Antibody variants against a phage protein

The target is a phage protein: MINIKPVIFKELQKVADNVTDTYPSDWENVPVVIFLEEQNKPGEWFDDQEKKSHIRYKVDIFDKDSTSDLAVKINEIFASLGLRRTDCQDVPDPSHLRHKLMRFEGIVDLNSQLVYQYRMEN

The starting antibody Fv, numbered sequentially along each chain: VH: QVQLVQSGAEVKKPGSSVKVSCKASGYTFTKHRIDWVRQAPGQGLEWIGVISYLDDYTAYNQKFKGRATITADKSTSTAYMELSSLRSEDTAVYYCAREIKAKSASSAVLDVWGQGTLVTVSS VL: QIQLTQSPSSLSASVGDRVTITCSASSSISDVYWYQQKPGKAPKAWIYKTSNLLSGVPSRFSGSGSGTDYTLTISSLQPEDFATYYCQQEKYFLSTFGGGTKVEIK

The two are predicted to dock like this:
């Protein structure tokens, strides 16, 4: 199992000032980007070692204004990490804010080291 | 006032280890990553590694993997860098530096540096 | 691992000269960061994200570039600009520094 969440976090911080993996208690600081790992499961084994992991992330953008420009930048971040967009939709107003939901999925190869060029050797 | 204060100079023998401390003050320690950088006498800057406040995630320059260990103690707002199996070429000034908090997408720049810690490795 | 090559390694120039320092990456990168270091001192952050000056950096400094080729320019060199300048890049937590360019004033 590989933990790519810190990498995703740092990359998101490059395009938004308010990035969190927890639901905020204060909605004054928008835009806010909330990211959540929905899935990280083993996908392939070879010689009793996990070789690939299936990863799915959900991203929620909340803003008083348009979320579309930030969504494009977030898509570019995940595409660069090798995670394909599988969902992108405006969510009907569950709050007073504009809300965009995105999902990204992919298979992280523990040997190829792409987002993993810095993979920890243990 | 934002400040990084490092432990004092050390003289070490080859084969031993050194642990340099970096105490942070004047900001929220758990909101900024800490990088370690060294500089041998008359030479350039060499990045060693980084610790993130998310999951205490660490990453290292491949040159130092297996010898360098970066840790943090959130209760004292202190980061540490330990280098083992010291050699004479490890003689350098060791710096800690914080990454600026993401602000207009500037999260990789090292905006505050410690004063440096001279580590001398000699027999 | 991405290598950064700075050129020149050192230069001498007169007060008022235009100085250009280059930083070339071994593969395409998104941005560079620049640091100024004076002898006996820790480096200071100077330029972030290729072209943005840190607070307090004189407007005679500028940065530009994309892909693999980046520059730092001093439009009119001043005596206080004597220093060594380093470029840095970061990708997925892994940072590298260029070898540095020492600027000496004639």
């Amino acid at each position: 199992m590989i933990n790519i969440k810190p990498v995703i976090f740092k990359e998101l911080q490059k395009v938004a000032d308010n990035v969190t993996d927890t639901y905020p208690s204060d909605w004054e600081n928008v835009p806010v980007v909330i990211f959540l790992e929905e899935q990280n499961k083993p996908g392939e084994w070879f010689d009793d070692q996990e070789k690939k992991s299936h990863i799915r992330y959900k991203v929620d953008i909340f803003d008083k204004d348009s979320t579309s420009d930030l969504a494009v930048k977030i898509n570019e971040i995940f595409a660069s990490l090798g995670l394909r967009r599988t969902d992108c939709q405006d969510v009907p107003d569950p709050s007073h804010l504009r809300h965009k939901l995105m999902r990204f999925e992919g298979i992280v190869d523990l040997n190829s080291q792409l987002v993993y060029q810095y993979r920890m050797e243990n | 006032q934002v400040q990084l204060v490092q432990s004092g100079a050390e003289v070490k023998k080859p084969g031993s280890s050194v642990k340099v401390s970096c105490k942070a003050s004047g900001y929220t320690f758990t909101k900024h990553r800490i990088d370690w950088v060294r500089q041998a006498p008359g030479q350039g800057l060499e990045w060693i590694g980084v610790i993130s406040y998310l999951d205490d995630y660490t990453a290292y320059n491949q040159k130092f993997k297996g010898r360098a260990t970066i840790t943090a103690d959130k209760s004292t707002s202190t980061a540490y860098m330990e280098l083992s199996s010291l050699r004479s070429e490890d003689t350098a000034v060791y710096y800690c530096a914080r990454e600026i908090k993401a602000k207009s997408a500037s999260s990789a720049v090292l905006d505050v540096w410690g004063q440096g810690t001279l580590v001398t490795v000699s027999s | 691992q991405i290598q950064l090559t700075q050129s020149p390694s050192s230069l001498s120039a007169s007060v008022g000269d235009r100085v250009t320092i280059t930083c070339s990456a071994s593969s395409s990168i998104s941005d560079v960061y620049w640091y100024q270091q004076k002898p006996g001192k820790a480096p200071k952050a100077w330029i972030y994200k290729t072209s943005n000056l840190l607070s307090g950096v004189p407007s005679r400094f500028s940065g530009s570039g994309s892909g693999t080729d980046y520059t730092l320019t001093i439009s009119s060199l001043q005596p206080e600009d004597f220093a060594t300048y380093y470029c840095q890049q970061e990708k997925y937590f892994l940072s590298t520094f260029g070898g540095g360019t020492k600027v000496e004033i004639k």

Every structure and binding outcome here comes from computation rather than experiment.

1. The first variant swaps L to N at heavy-chain position 54 and D to R at position 55, in CDR-H2. L54 rests against target K5, P6 and F9, while D55 hydrogen-bonds to target N3. The pair is predicted to weaken binding greatly, so the start remains the running best. No reliable pose emerges. Losing a nonpolar contact or reversing a charge could each be responsible.

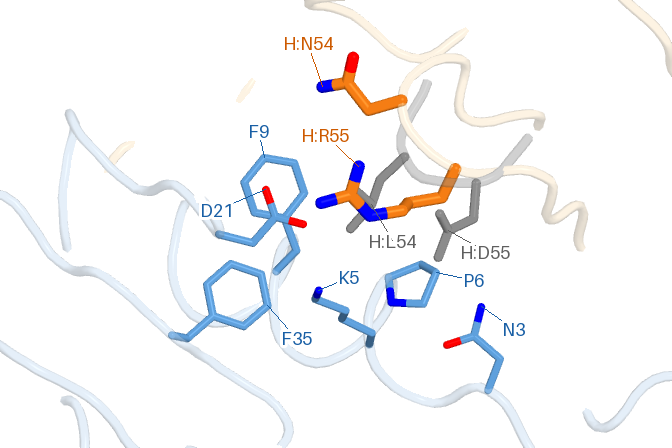
Heavy-chain L54 to N and D55 to R, overlaid on the earlier pose near target N3, K5, P6 and F9, with old side chains gray, new ones orange and target residues blue. Dashes in these pictures mark polar contacts in a single prediction; the text follows the consensus of the predictions, so the two can differ.

2. Next comes F to L at light-chain position 93, in CDR-L3, where the ring touches target P6, V7 and K10. The modelled interface improves, and this becomes the running best. Leucine reaches the same residues, so the contacts alone don't explain the gain. Perhaps a smaller, branched side chain fits more comfortably.

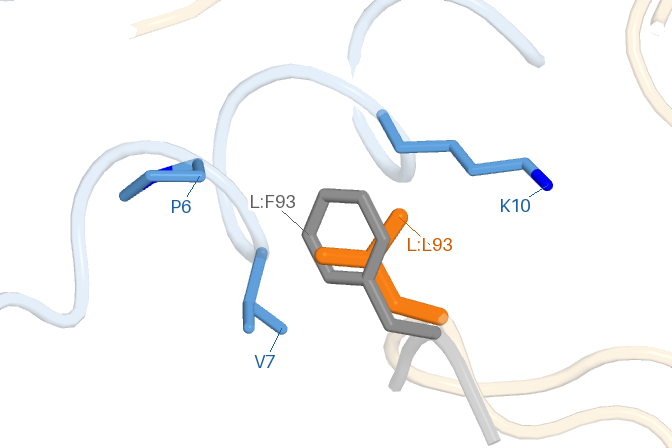
Light-chain F93 to L, beside target P6, V7 and K10.

3. In CDR-H3, we have I to V at heavy-chain position 100 and S to P at position 107. I100 has no persistent target contact, and S107 only grazes target Q13 and K14. Together the swaps are expected to help, and both carry forward. V100 still makes no lasting contact, but P107 sits against target K14. Proline may add nonpolar surface and stiffen the loop, though this variant cannot separate the swaps.

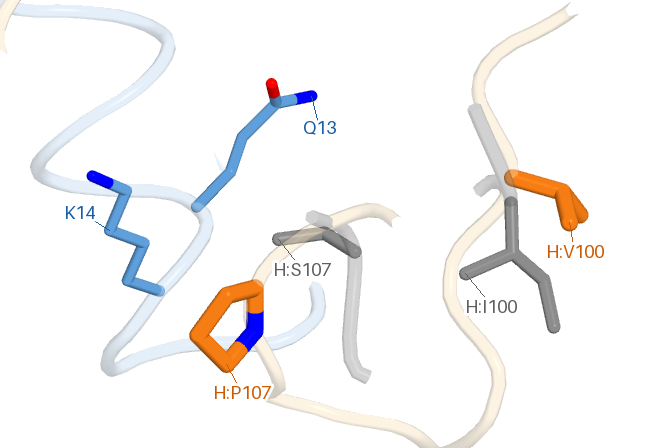
Heavy-chain S107 to P and I100 to V, with target Q13 and K14.

4. Now take E to V at light-chain position 90. This CDR-L3 glutamate forms salt bridges with target K10 and K14, although it also lies near the like-charged target E11. The modelled interaction gets much weaker, and E90 stays. The complex cannot be placed with confidence, but valine plausibly leaves those lysines short of a negative partner.

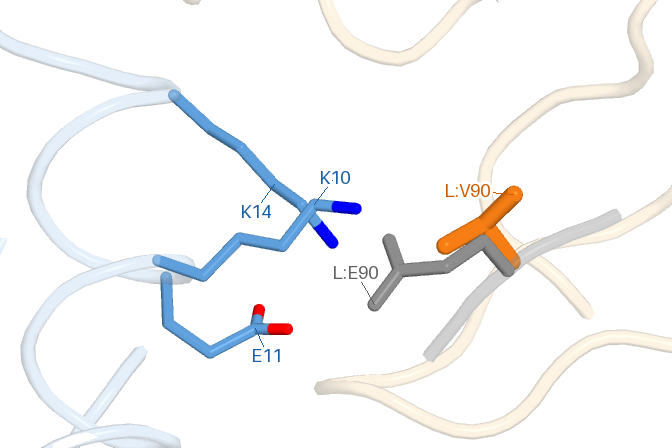
Light-chain E90 to V, overlaid on the earlier pose with target K10, E11 and K14.

5. This variant combines L to F at heavy-chain position 54 with Y to G at light-chain position 92. L54 touches target K5, P6 and F9. Y92 lies against target V7, E11 and L81 and hydrogen-bonds with E11 and S80. The combination is predicted to strengthen binding and becomes the running best. F54 keeps leucine's contacts and extends to target D21 and F35, while G92 makes backbone hydrogen bonds to target K10 and E11. Elsewhere, heavy-chain K101 engages target Q13, A16 and D17, and light-chain E90 loses its packing against target K10. The ring may fill its site better, or glycine may let CDR-L3 settle; neither is isolated.

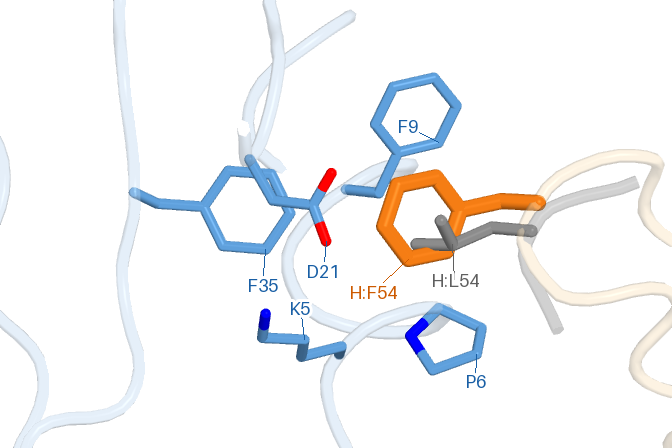
Heavy-chain L54 to F, among target K5, P6, F9, D21 and F35.

6. Consider F to Y at heavy-chain position 54 with S to G at position 106. F54 contacts target K5, P6, F9, D21 and F35, and S106 shares a backbone-to-backbone hydrogen bond with target K14. The modelled interface deteriorates sharply, so neither swap is kept. Yet those contacts all survive, and Y54 adds a hydrogen bond to target D21. The cost may lie in burying a hydroxyl or loosening CDR-H3.

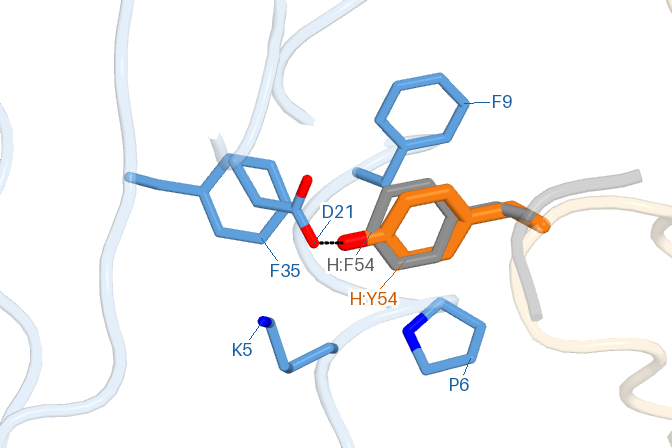
Heavy-chain F54 to Y, with target F9, D21 and F35.

7. Here, R to D at heavy-chain position 33 accompanies F to Y at position 54. R33, in CDR-H1, lies along target K10 despite their like charges and hydrogen-bonds to target Q13. F54 occupies the patch around target F9. This pairing is expected to hurt badly, and the running best stands. D33 gains a salt bridge with K10 but drops the Q13 bond, and Y54 again bonds to target D21. Heavy-chain D55 and K101 lose contacts, which may outweigh these additions.

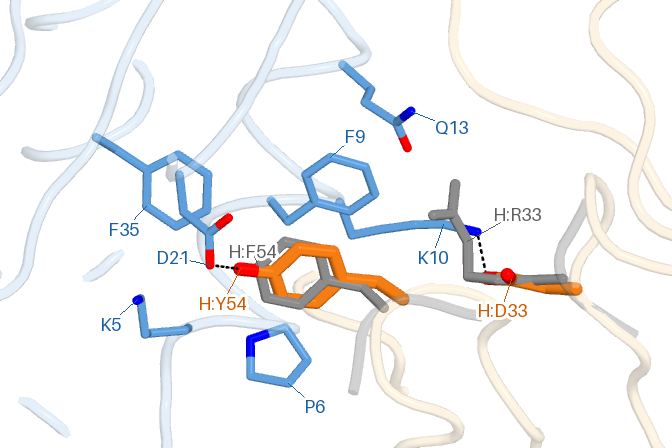
Heavy-chain F54 to Y and R33 to D, with target F9, K10, Q13 and D21.

8. We turn to Y to A at heavy-chain position 53 and G to R at light-chain position 92. Y53 leans on target F9 and hydrogen-bonds to Q13, while G92 makes backbone bonds to target K10 and E11. The swaps are predicted to diminish binding severely and are set aside. Without a trustworthy pose, we can only suspect the missing ring, or a bulky positive side chain near target K10.

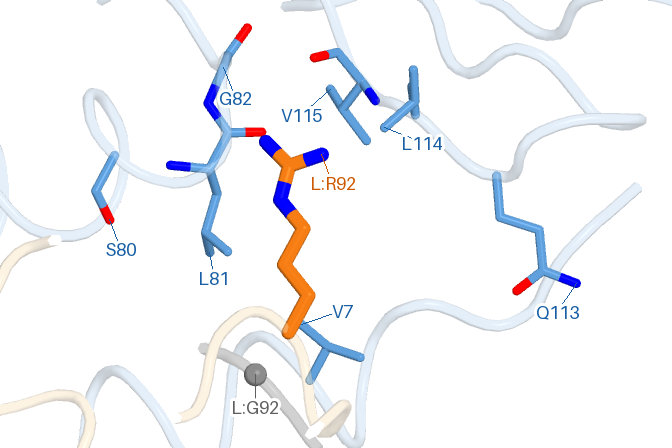
Light-chain G92 to R, overlaid on the earlier pose near target V7, S80 and L81.

9. Now R to D at heavy-chain position 33 appears alone, replacing the arginine that meets target K10 and Q13. The modelled interaction gets weaker, and R33 remains. Aspartate bridges to K10, but light-chain E90 and G92 lose their bonds to that lysine, and hydrogen bonds to target Q13 and N3 disappear. The new acid may compete for an already well-served charge. Variant 7 fares worse still, suggesting that Y54 carries its own cost.

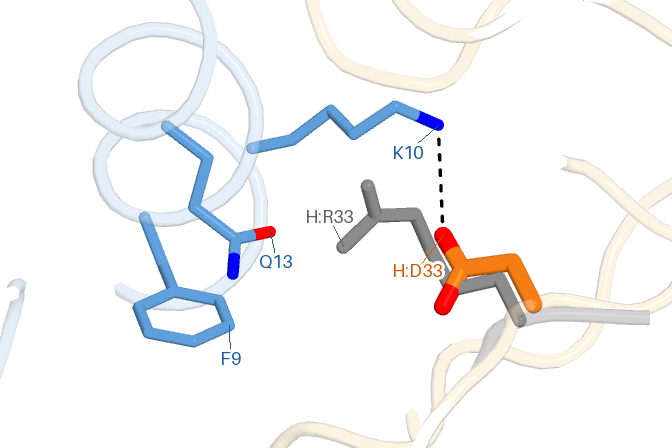
Heavy-chain R33 to D, beside target F9, K10 and Q13.

10. The next swap is P to G at heavy-chain position 107, where proline presses against target K14. It is predicted to weaken binding substantially, so proline stays. Glycine holds no stable contact, and heavy-chain K101 lets go of target Q13 and A16. Proline probably supplies both a contact and a loop shape that positions other residues.

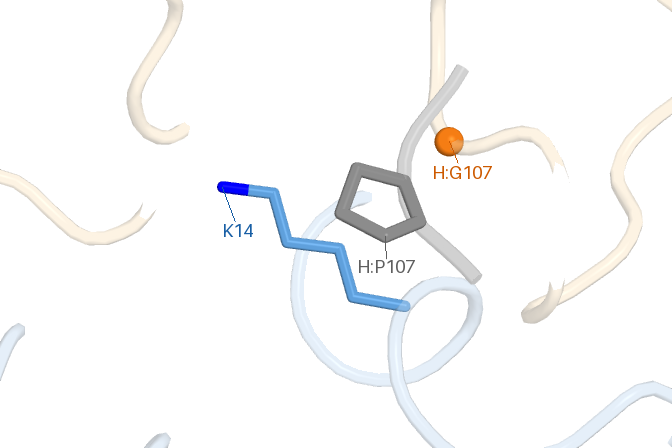
Heavy-chain P107 to G, beside target K14.

11. In the same loop, take S to P at heavy-chain position 104 and A to Q at position 105. S104 hydrogen-bonds to target D17, and A105 touches target V15 while making a backbone bond to D17. The modelled interface deteriorates, leaving the running best unchanged. P104 lies across target K14 through D17, but Q105 merely brushes D17, and both hydrogen bonds vanish. Heavy-chain K101 also loses target Q13 and A16. The added packing apparently cannot replace these polar links.

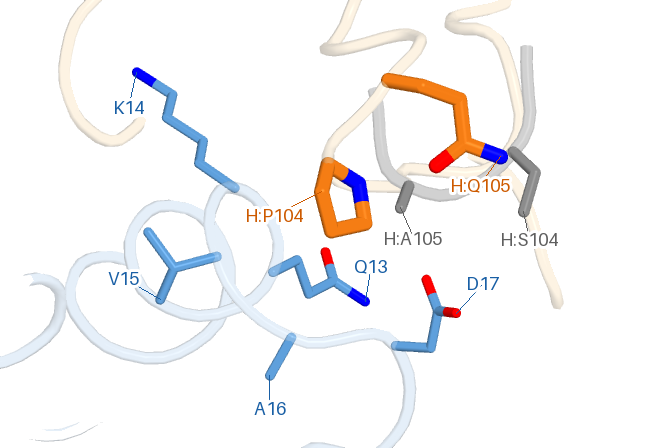
Heavy-chain S104 to P and A105 to Q near target Q13 through D17, with the earlier binder overlaid on the new pose.

12. This variant swaps R to L at heavy-chain position 33 and K to Q at position 101. R33 meets target K10 and Q13. K101 bonds to the backbone of target Q13 and A16 and forms a salt bridge with D17. The changes are expected to hurt considerably, and neither carries forward. The pose shifts: L33 retains only K10, Q101 engages only Q13, and heavy-chain Y53 loses target F9 and Q13. Losing either long, charged side chain might unsettle the orientation.

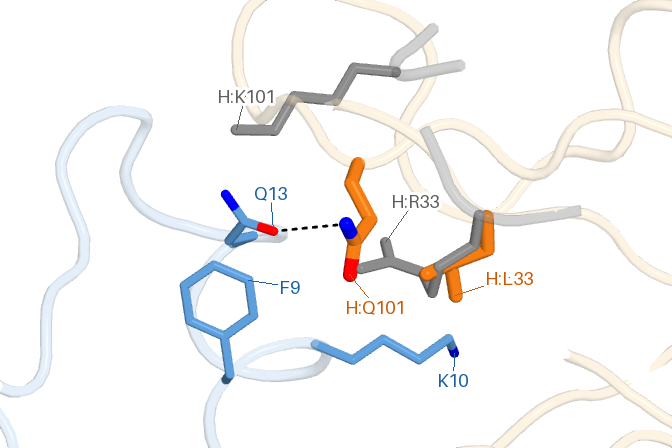
Heavy-chain K101 to Q and R33 to L near target F9, K10 and Q13, with the earlier binder overlaid on the new pose.

13. Back in CDR-L3, we have L to Y at light-chain position 93, which touches target P6, V7 and K10. The modelled interaction gets far weaker, and leucine is retained. Tyrosine touches the same residues, while heavy-chain K101 loses target Q13 and A16. Together with variant 2, this suggests that the site accommodates leucine better than an aromatic ring.

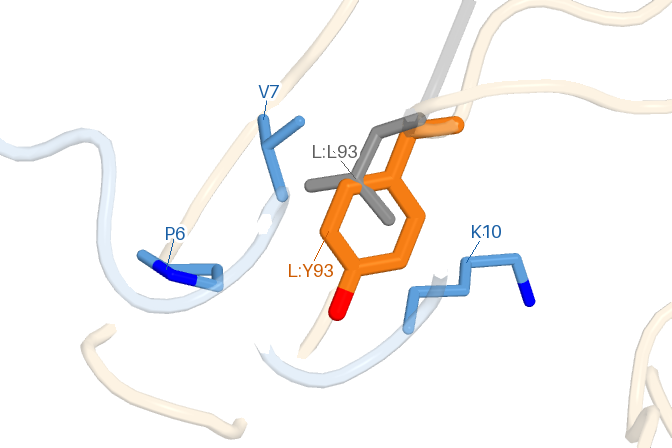
Light-chain L93 to Y, against target P6, V7 and K10.

14. Consider A to I at heavy-chain position 105, where alanine contacts target V15 and makes a backbone bond to D17. The swap is predicted to diminish binding and is not kept. Isoleucine maintains neither contact, and heavy-chain S106 loses its backbone bond with target K14. As with glutamine here, extra bulk may push the loop away.

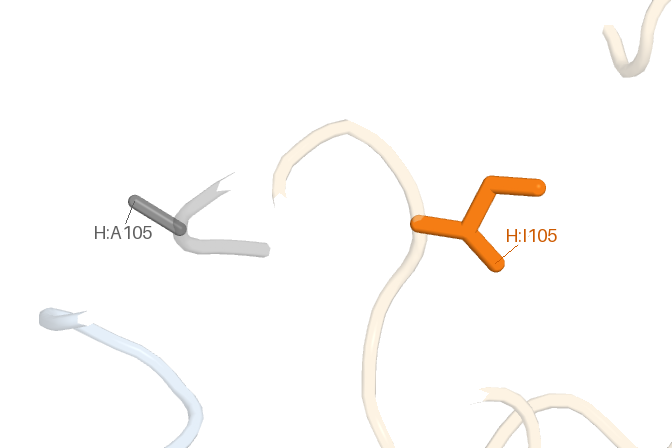
Heavy-chain A105 to I, with the earlier binder overlaid on the new pose.

15. Now F to M at heavy-chain position 54 joins P to E at position 107. F54 covers target K5, P6, F9, D21 and F35, and P107 rests on target K14. The modelled interface deteriorates markedly, so the running best holds. M54 no longer reaches D21, and E107 only skims Q13 and K14, forming no salt bridge. Heavy-chain K101 again loses target Q13 and A16. That resembles variant 10, so losing proline probably contributes, while methionine's share is unclear.

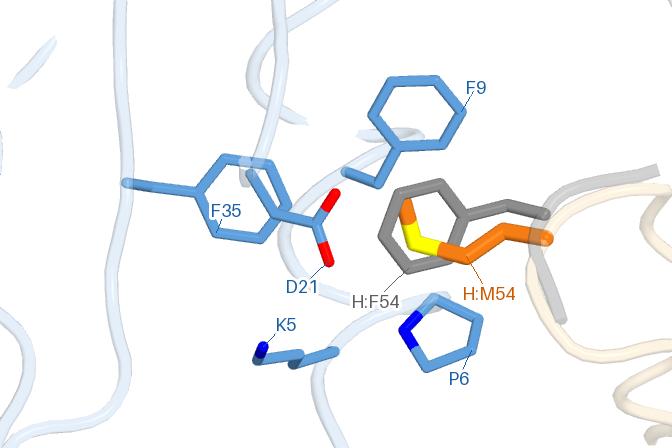
Heavy-chain F54 to M, among target K5, P6, F9, D21 and F35.

The highest-ranked design in the series is variant 5: VH: QVQLVQSGAEVKKPGSSVKVSCKASGYTFTKHRIDWVRQAPGQGLEWIGVISYFDDYTAYNQKFKGRATITADKSTSTAYMELSSLRSEDTAVYYCAREVKAKSASPAVLDVWGQGTLVTVSS VL: QIQLTQSPSSLSASVGDRVTITCSASSSISDVYWYQQKPGKAPKAWIYKTSNLLSGVPSRFSGSGSGTDYTLTISSLQPEDFATYYCQQEKGLLSTFGGGTKVEIK

It carries heavy-chain F54, V100 and P107 with light-chain G92 and L93. Together these swaps are predicted to boost binding greatly over the start, and the interface is modelled with confidence.

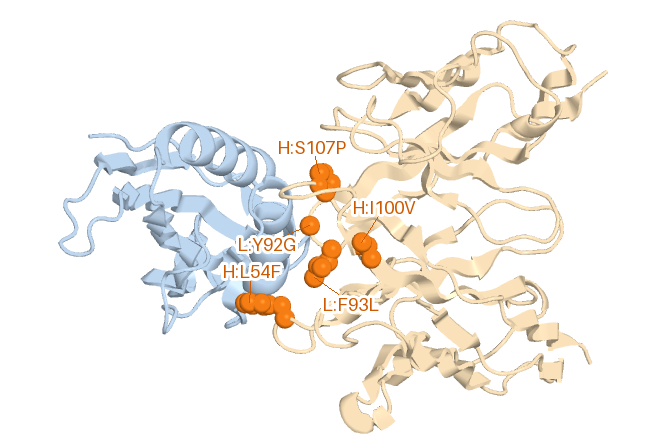
The whole final complex, with the target pale blue, the binder pale orange and side chains that differ from the start as orange spheres.

So what does this target want? Around target P6, V7 and F9, the predictions favor well-fitted nonpolar surfaces: phenylalanine at heavy-chain 54, alongside Y53 and Y57, and leucine at light-chain 93. Glycine at light-chain 92 fits this arrangement, though its own contribution is unresolved.

Around target K10, Q13 and K14, they favor a polar network, with acids at light-chain 90 and heavy-chain 99 pairing with lysine, and heavy-chain R33 and Y53 bonding to Q13. Along target Q13 through D17, they favor a close-lying CDR-H3, with positive K101, hydrogen-bonding S104, small A105 and rigid P107.

The predictions argue against aromatic rings at light-chain 93, removing the acid at light-chain 90, a hydroxyl on the ring at heavy-chain 54, bulk at heavy-chain 105 and replacing heavy-chain P107. They also disfavor aspartate at heavy-chain 33, where a new salt bridge comes at the expense of the surrounding bonds.